# A helical minibinder against a Clostridioides amidase

We begin with a 77-residue minibinder that laid two helices across a mostly helical patch of its target, an N-acetylmuramoyl-L-alanine amidase from Clostridioides. Every structure and binding effect I describe was computed rather than measured.

Target sequence: MYKHTIVYDGEVDKIPATVLGWGYGSNKILICNIKDYVPGRTENLYVVVGGACEKIGSITKENYTMIKGSDRFDTLYKVLDFINR

Starting design: SRMALERRLRMLQESAALLTYKMQIPKRRLRALQEAGDDSKDVQQEIKELKQAIKDGEAFQAGIYQAIRQVQAALAS

On the binder's first helix, Arg8 formed a salt bridge with the target's Asp71. Binder residues Met11, Leu12, Glu14 and Leu18 together covered target Phe73, Asp74, Tyr77 and Leu80, while Met23, Ile25 and Pro26 gathered around target Trp22. On the second helix, Asp56 met target Ile15, Phe60 sat in a largely hydrophobic patch, and Ile64 and Ala67 rested against target Phe73.

## Trial 1: M11F

If I had to sum up the prediction for M11F, it would be: far worse. The binder's methionine had lain along target Phe73, Asp74 and Tyr77. Phenylalanine kept only Tyr77, and binder Ile25 also lost target Trp22. A flexible chain probably followed this surface better than a rigid ring could.

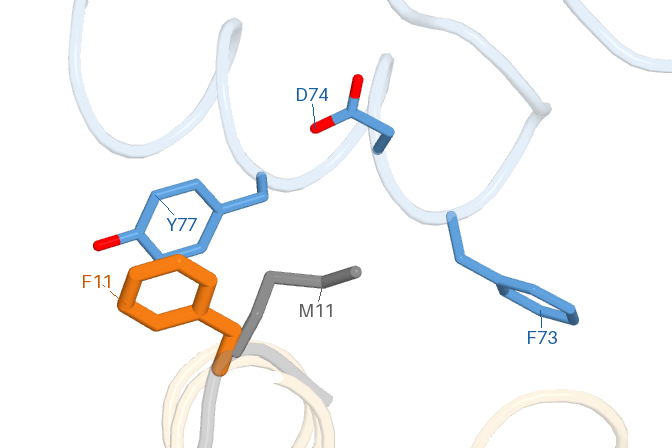
M11F, with the old side chain in gray, the new one in orange, and target Phe73, Asp74 and Tyr77 in blue. In every panel, a dashed line is a polar contact in that particular model; the text follows the consensus of the predictions, so the two can differ.

## Trial 2: F60D

My note on F60D reads: predicted to bind far worse. Binder Phe60 had touched target Ile15, Pro16, Arg72, Phe73 and Leu76. With aspartate, the binder could not be placed reliably. A small, charged group was presumably a poor substitute among so many nonpolar neighbors.

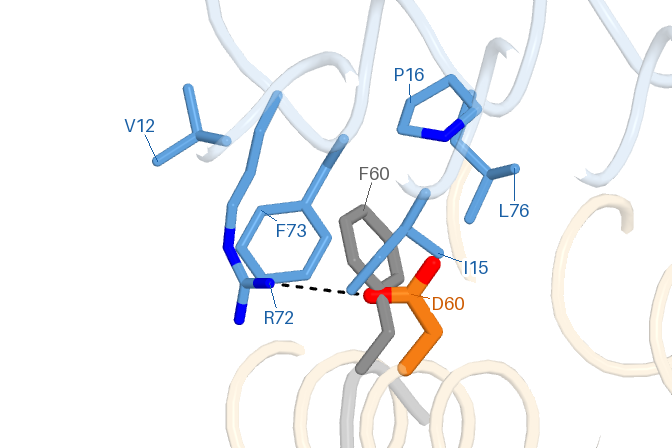
F60D beside target Ile15, Pro16, Arg72, Phe73 and Leu76.

## Trial 3: P26E

When P26E went in, what we saw was far looser predicted binding. The binder's proline had rested against target Trp22, and the variant had no dependable placement. Charged glutamate may have suited that aromatic surface less well than a compact, nonpolar ring.

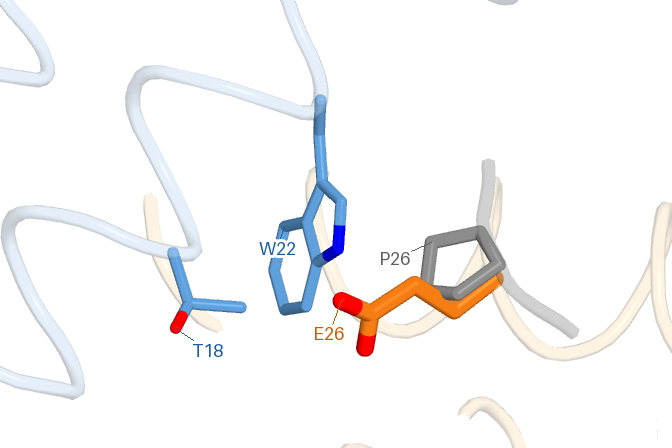
P26E laid onto the earlier design's pose, near target Thr18 and Trp22.

## Trial 4: F60Y

F60Y in the binder was expected to lower affinity sharply. Tyrosine still met target Ile15, Pro16, Phe73 and Leu76, and it hydrogen-bonded to the backbone of Arg72 instead of packing against that residue. The contacts hardly explain so large a loss, though burying a hydroxyl may have cost more than the bond repaid.

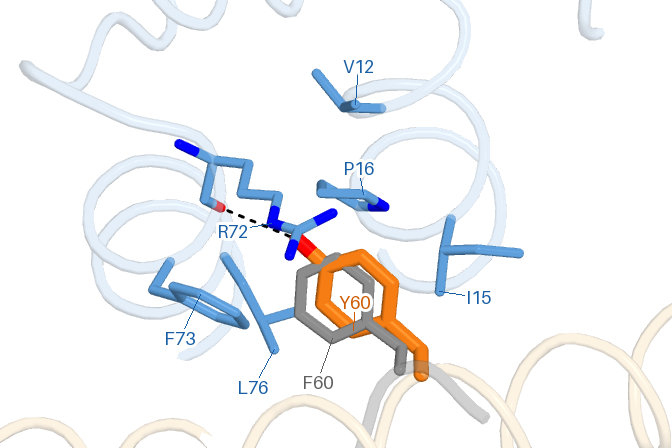
F60Y among target Ile15, Pro16, Arg72, Phe73 and Leu76.

## Trial 5: P26F

With P26F, the modelled binder held the target far less avidly. Where proline had met target Trp22, phenylalanine left no trustworthy arrangement to inspect. This replacement was uncharged, so proline's size or backbone shape may have mattered more than polarity.

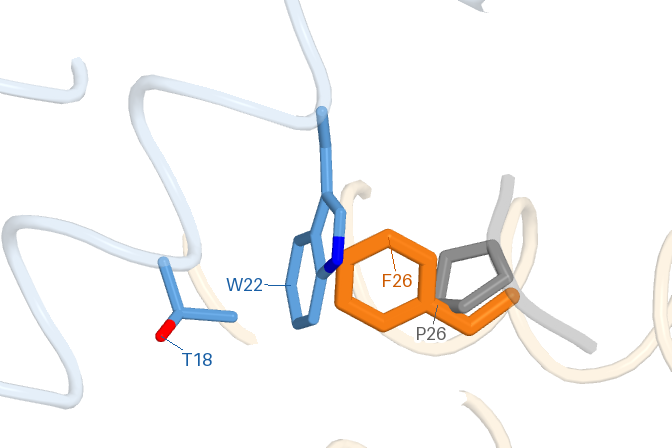
P26F overlaid on the earlier design's pose, beside target Thr18 and Trp22.

## Trial 6: I64F

In a word, the prediction for I64F was worse. The ring on the second helix kept isoleucine's contact with target Phe73 and reached Leu76. Binder Ser15 also gained target Tyr77, and binder Leu19 gained target Leu76. These additions don't explain the decline, and they warn us against equating more contact with a better fit.

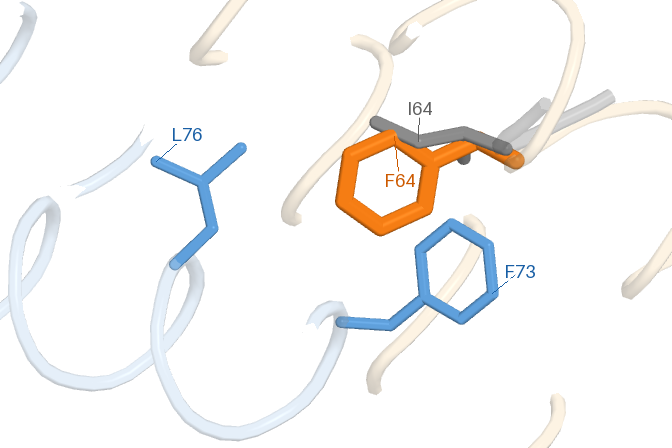
I64F with target Phe73 and Leu76.

## Trial 7: G63M

The verdict on G63M was that predicted binding hardly differed. Binder Gly63, on the second helix, had only grazed target Phe73. Methionine lay against that ring, but to no evident benefit.

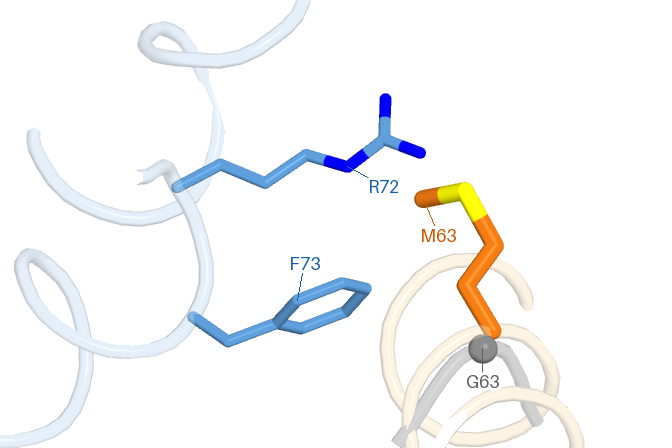
G63M near target Arg72 and Phe73.

## Trial 8: G63N

Introducing G63N gave us steady predicted binding. Polar asparagine also reached target Phe73, which the binder perhaps covered well enough already. The starting sequence remained the best design so far.

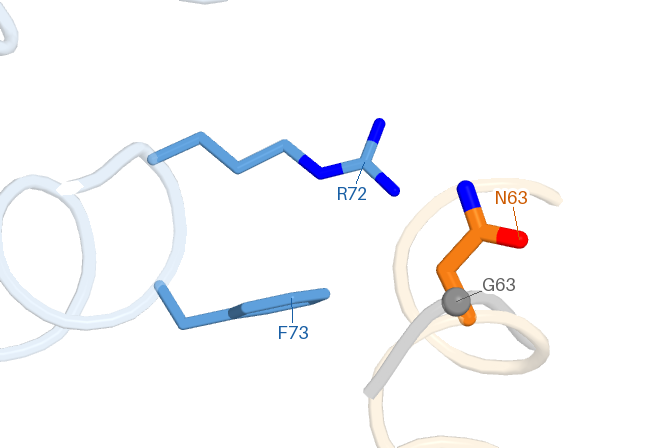
G63N near target Arg72 and Phe73.

## Trial 9: K22M

K22M was expected to raise affinity for the target. The lysine on the binder's first helix had merely brushed target Trp22, Leu80, Ile83 and Asn84. Methionine settled against target Val19, Trp22 and Ile83, plausibly because an uncharged chain suited this hydrophobic patch. The edit was carried forward into the best design so far.

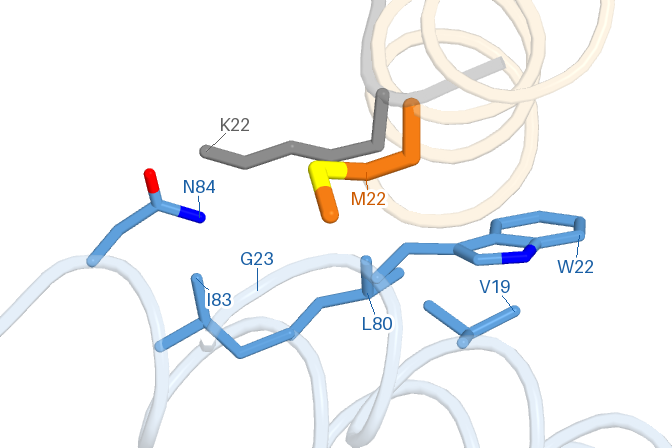
K22M with target Val19, Trp22, Leu80, Ile83 and Asn84.

## Trial 10: M22W

With M22W, the prediction was that the binder might well bind much as before. Tryptophan kept target Trp22 and Ile83 while trading Val19 for Gly23 and Leu80. That seemed an even exchange, and methionine stayed.

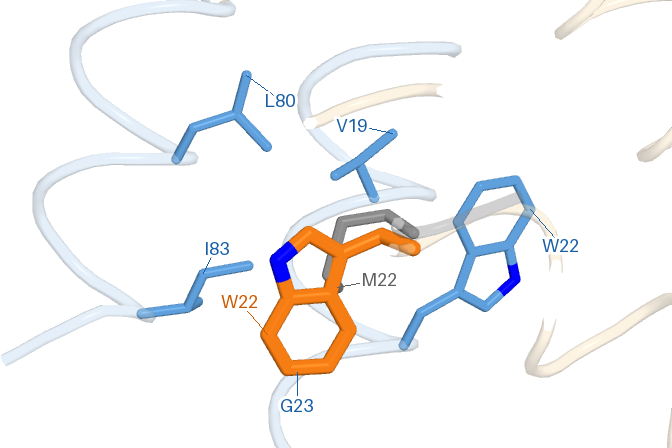
M22W with target Val19, Trp22, Gly23, Leu80 and Ile83.

## Trial 11: G57M

My word for the computed effect of G57M would be neutral. Binder Gly57, on the second helix, had scarcely reached target Ile15, whereas methionine met Ile15, Thr18, Val19 and Trp22. However, binder Asp56 lost target Ile15 and binder Phe60 lost target Pro16, possibly cancelling the gain.

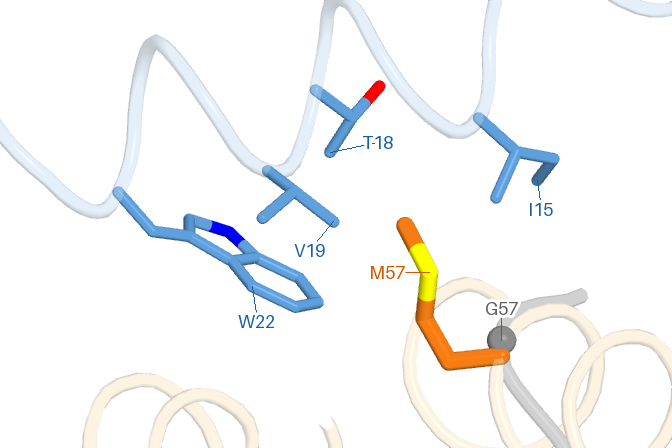
G57M facing target Ile15, Thr18, Val19 and Trp22.

## Trial 12: D56Y

For D56Y, the note reads: predicted to bind worse. Both aspartate and tyrosine leaned on target Ile15 from the second helix. The larger residue found no new partner, and the contacts leave the loss unexplained.

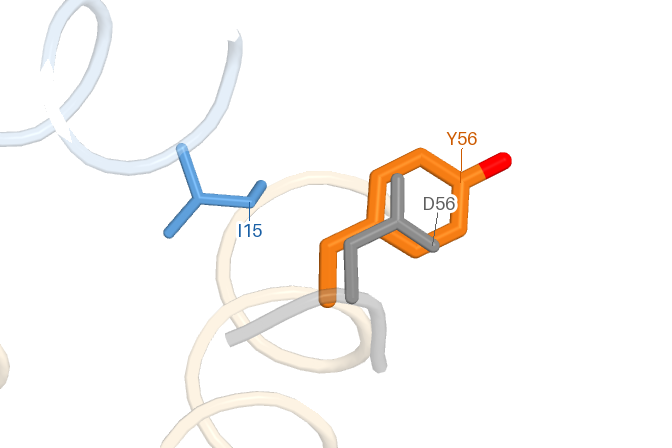
D56Y beside target Ile15.

## Trial 13: G57W

When G57W was introduced, modelled binding held about level. Unlike glycine, tryptophan spanned target Ile15, Thr18, Val19 and Trp22. Binder Glu14 gained a hydrogen bond to target Tyr77, and binder Leu50 reached target Trp22. Meanwhile, binder Met23 and Asp56 lost target Trp22 and Ile15, respectively. Bulk here again seemed to redistribute contact without improving it.

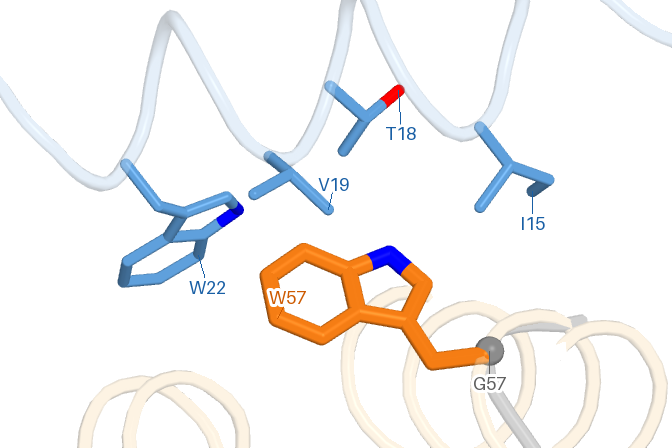
G57W facing target Ile15, Thr18, Val19 and Trp22.

## Trial 14: G63L

G63L was expected to leave affinity essentially intact. Leucine made fuller contact with target Phe73 than glycine had, just as methionine and asparagine did. The position appeared tolerant, and glycine stayed.

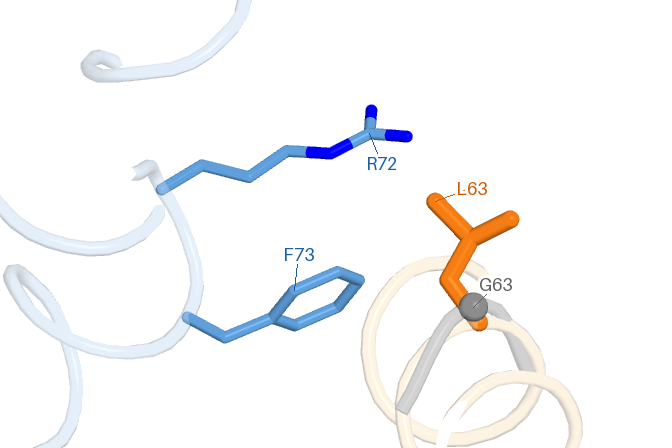
G63L near target Arg72 and Phe73.

## Trial 15: G57A

With G57A, the binder was predicted to hold the target more avidly. Glycine's faint touch on target Ile15 gave way to a methyl group against target Trp22, with nothing lost elsewhere. Alanine may have steadied the helix without displacing neighbors as methionine and tryptophan had. It joined K22M in the best design so far.

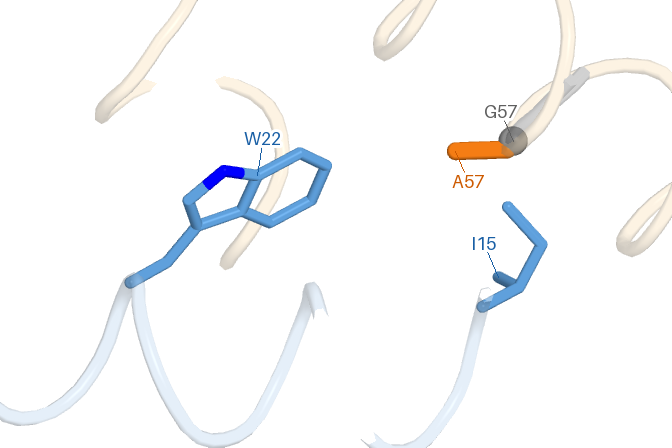
G57A with target Ile15 and Trp22.

## Trial 16: L18G

Summed up in a word, the prediction for L18G was better. Binder Leu18 had rested on target Leu80, which glycine hardly reached. Nearby on the first helix, Ser15 gained a hydrogen bond to the backbone of target Phe73 and contact with Leu76, while binder Glu14 settled against target Tyr77. Binder Asp56 and Ala57 lost target Ile15 and Trp22, respectively. Removing bulk may have let the helix sit more favorably, and this edit was also carried forward.

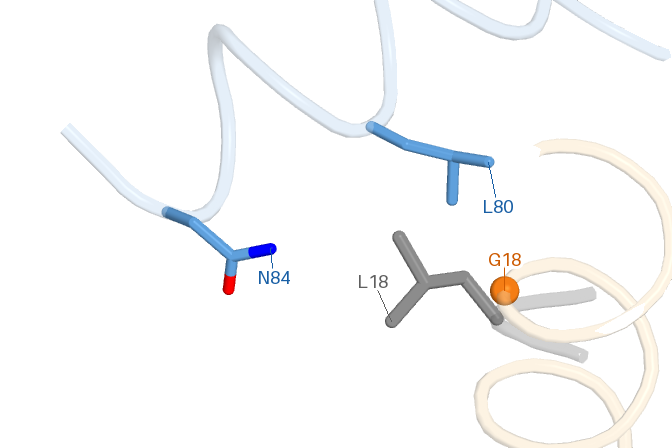
L18G near target Leu80 and Asn84.

## Trial 17: P26Y

The verdict on P26Y was far worse predicted binding. Tyrosine kept proline's contact with target Trp22 and hydrogen-bonded to its backbone, and binder Ser15 bonded to the backbone of target Tyr77. Yet binder Met22 lost target Val19, and binder Ile25 lost target Trp22. Proline may have maintained a local shape that positioned those neighbors.

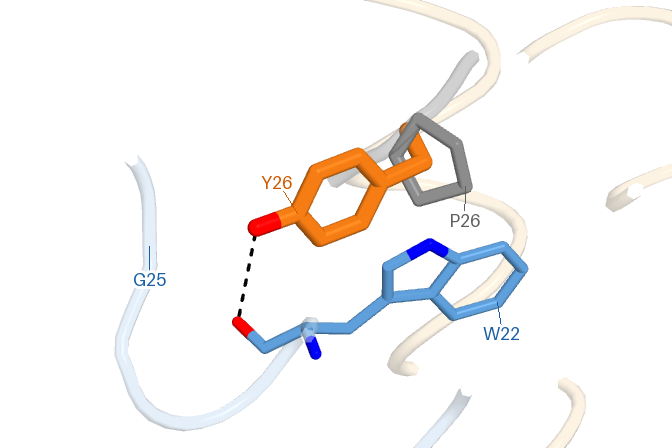
P26Y beside target Trp22 and Gly25.

## Trial 18: M22Y

With M22Y in place, we saw little change in predicted binding. Tyrosine kept target Val19 and Ile83, gave up Trp22, reached Gly23 and Leu80, and hydrogen-bonded to Asn84. Binder Ser15 also bonded to the backbone of target Tyr77. As with tryptophan, a ring appeared to fit without advantage, so methionine stayed.

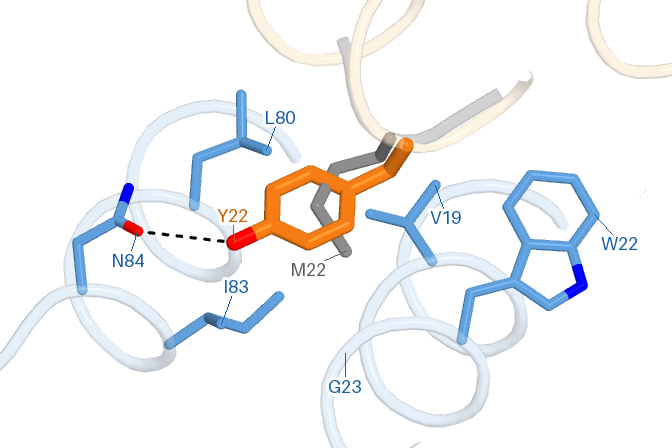
M22Y with target Val19, Trp22, Gly23, Leu80, Ile83 and Asn84.

## Trial 19: F60D

F60D, now made on the best design so far, was expected to lower affinity. Aspartate touched target Ile15 and formed a salt bridge with Arg72, but gave up phenylalanine's contacts with Pro16, Phe73 and Leu76. The charge pair apparently could not replace that hydrophobic packing, and Phe60 stayed in the binder.

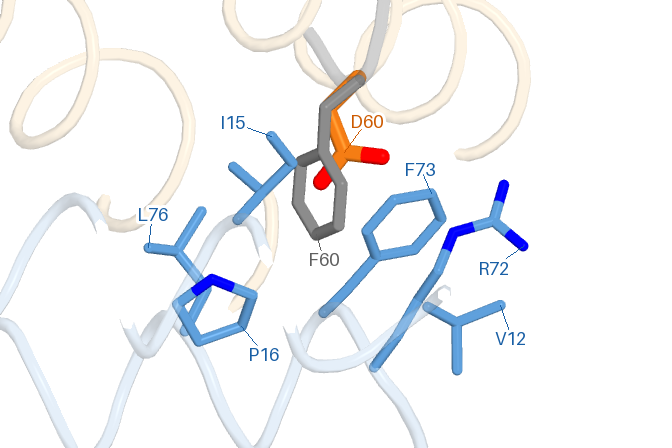
F60D among target Ile15, Pro16, Arg72, Phe73 and Leu76.

## The overall best: K22M, G57A and L18G

The best design combined these three edits. Its predicted binding was far better than that of the start, and its interface was modelled with confidence.

Final design: SRMALERRLRMLQESAAGLTYMMQIPKRRLRALQEAGDDSKDVQQEIKELKQAIKDAEAFQAGIYQAIRQVQAALAS

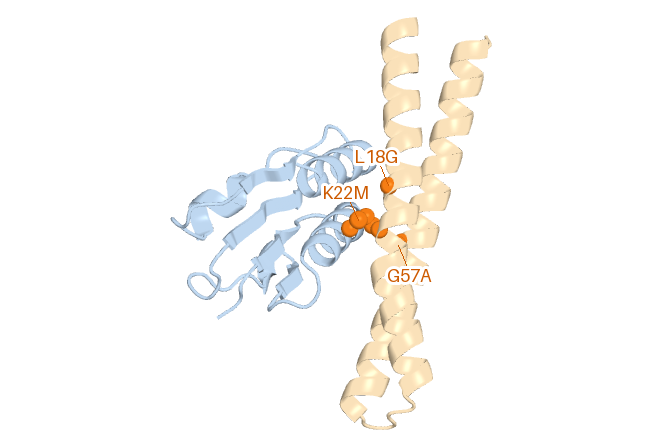
The whole final complex, with the target in pale blue, the binder in pale orange, and side chains that differ from the start as orange spheres.

So what did this target want? The predictions favored phenylalanine at binder position 60, against target Ile15, Pro16, Arg72, Phe73 and Leu76. They also favored flexible methionine at 11, along target Phe73, Asp74 and Tyr77, and proline at 26, against target Trp22. The salt bridge from binder Arg8 persisted, although no trial tested it.

At binder position 22, they preferred a large, mostly nonpolar side chain to lysine, with methionine, tryptophan and tyrosine doing about equally well. Small residues did best at 57 and 18, alanine and glycine respectively, while 63 accepted everything tried.

They argued against making binder position 60 more polar, replacing Pro26, or putting the tested aromatic rings at 11, 56 and 64. Throughout, the predictions seemed to favor a well-fitted hydrophobic interface over extra bulk or extra hydrogen bonds.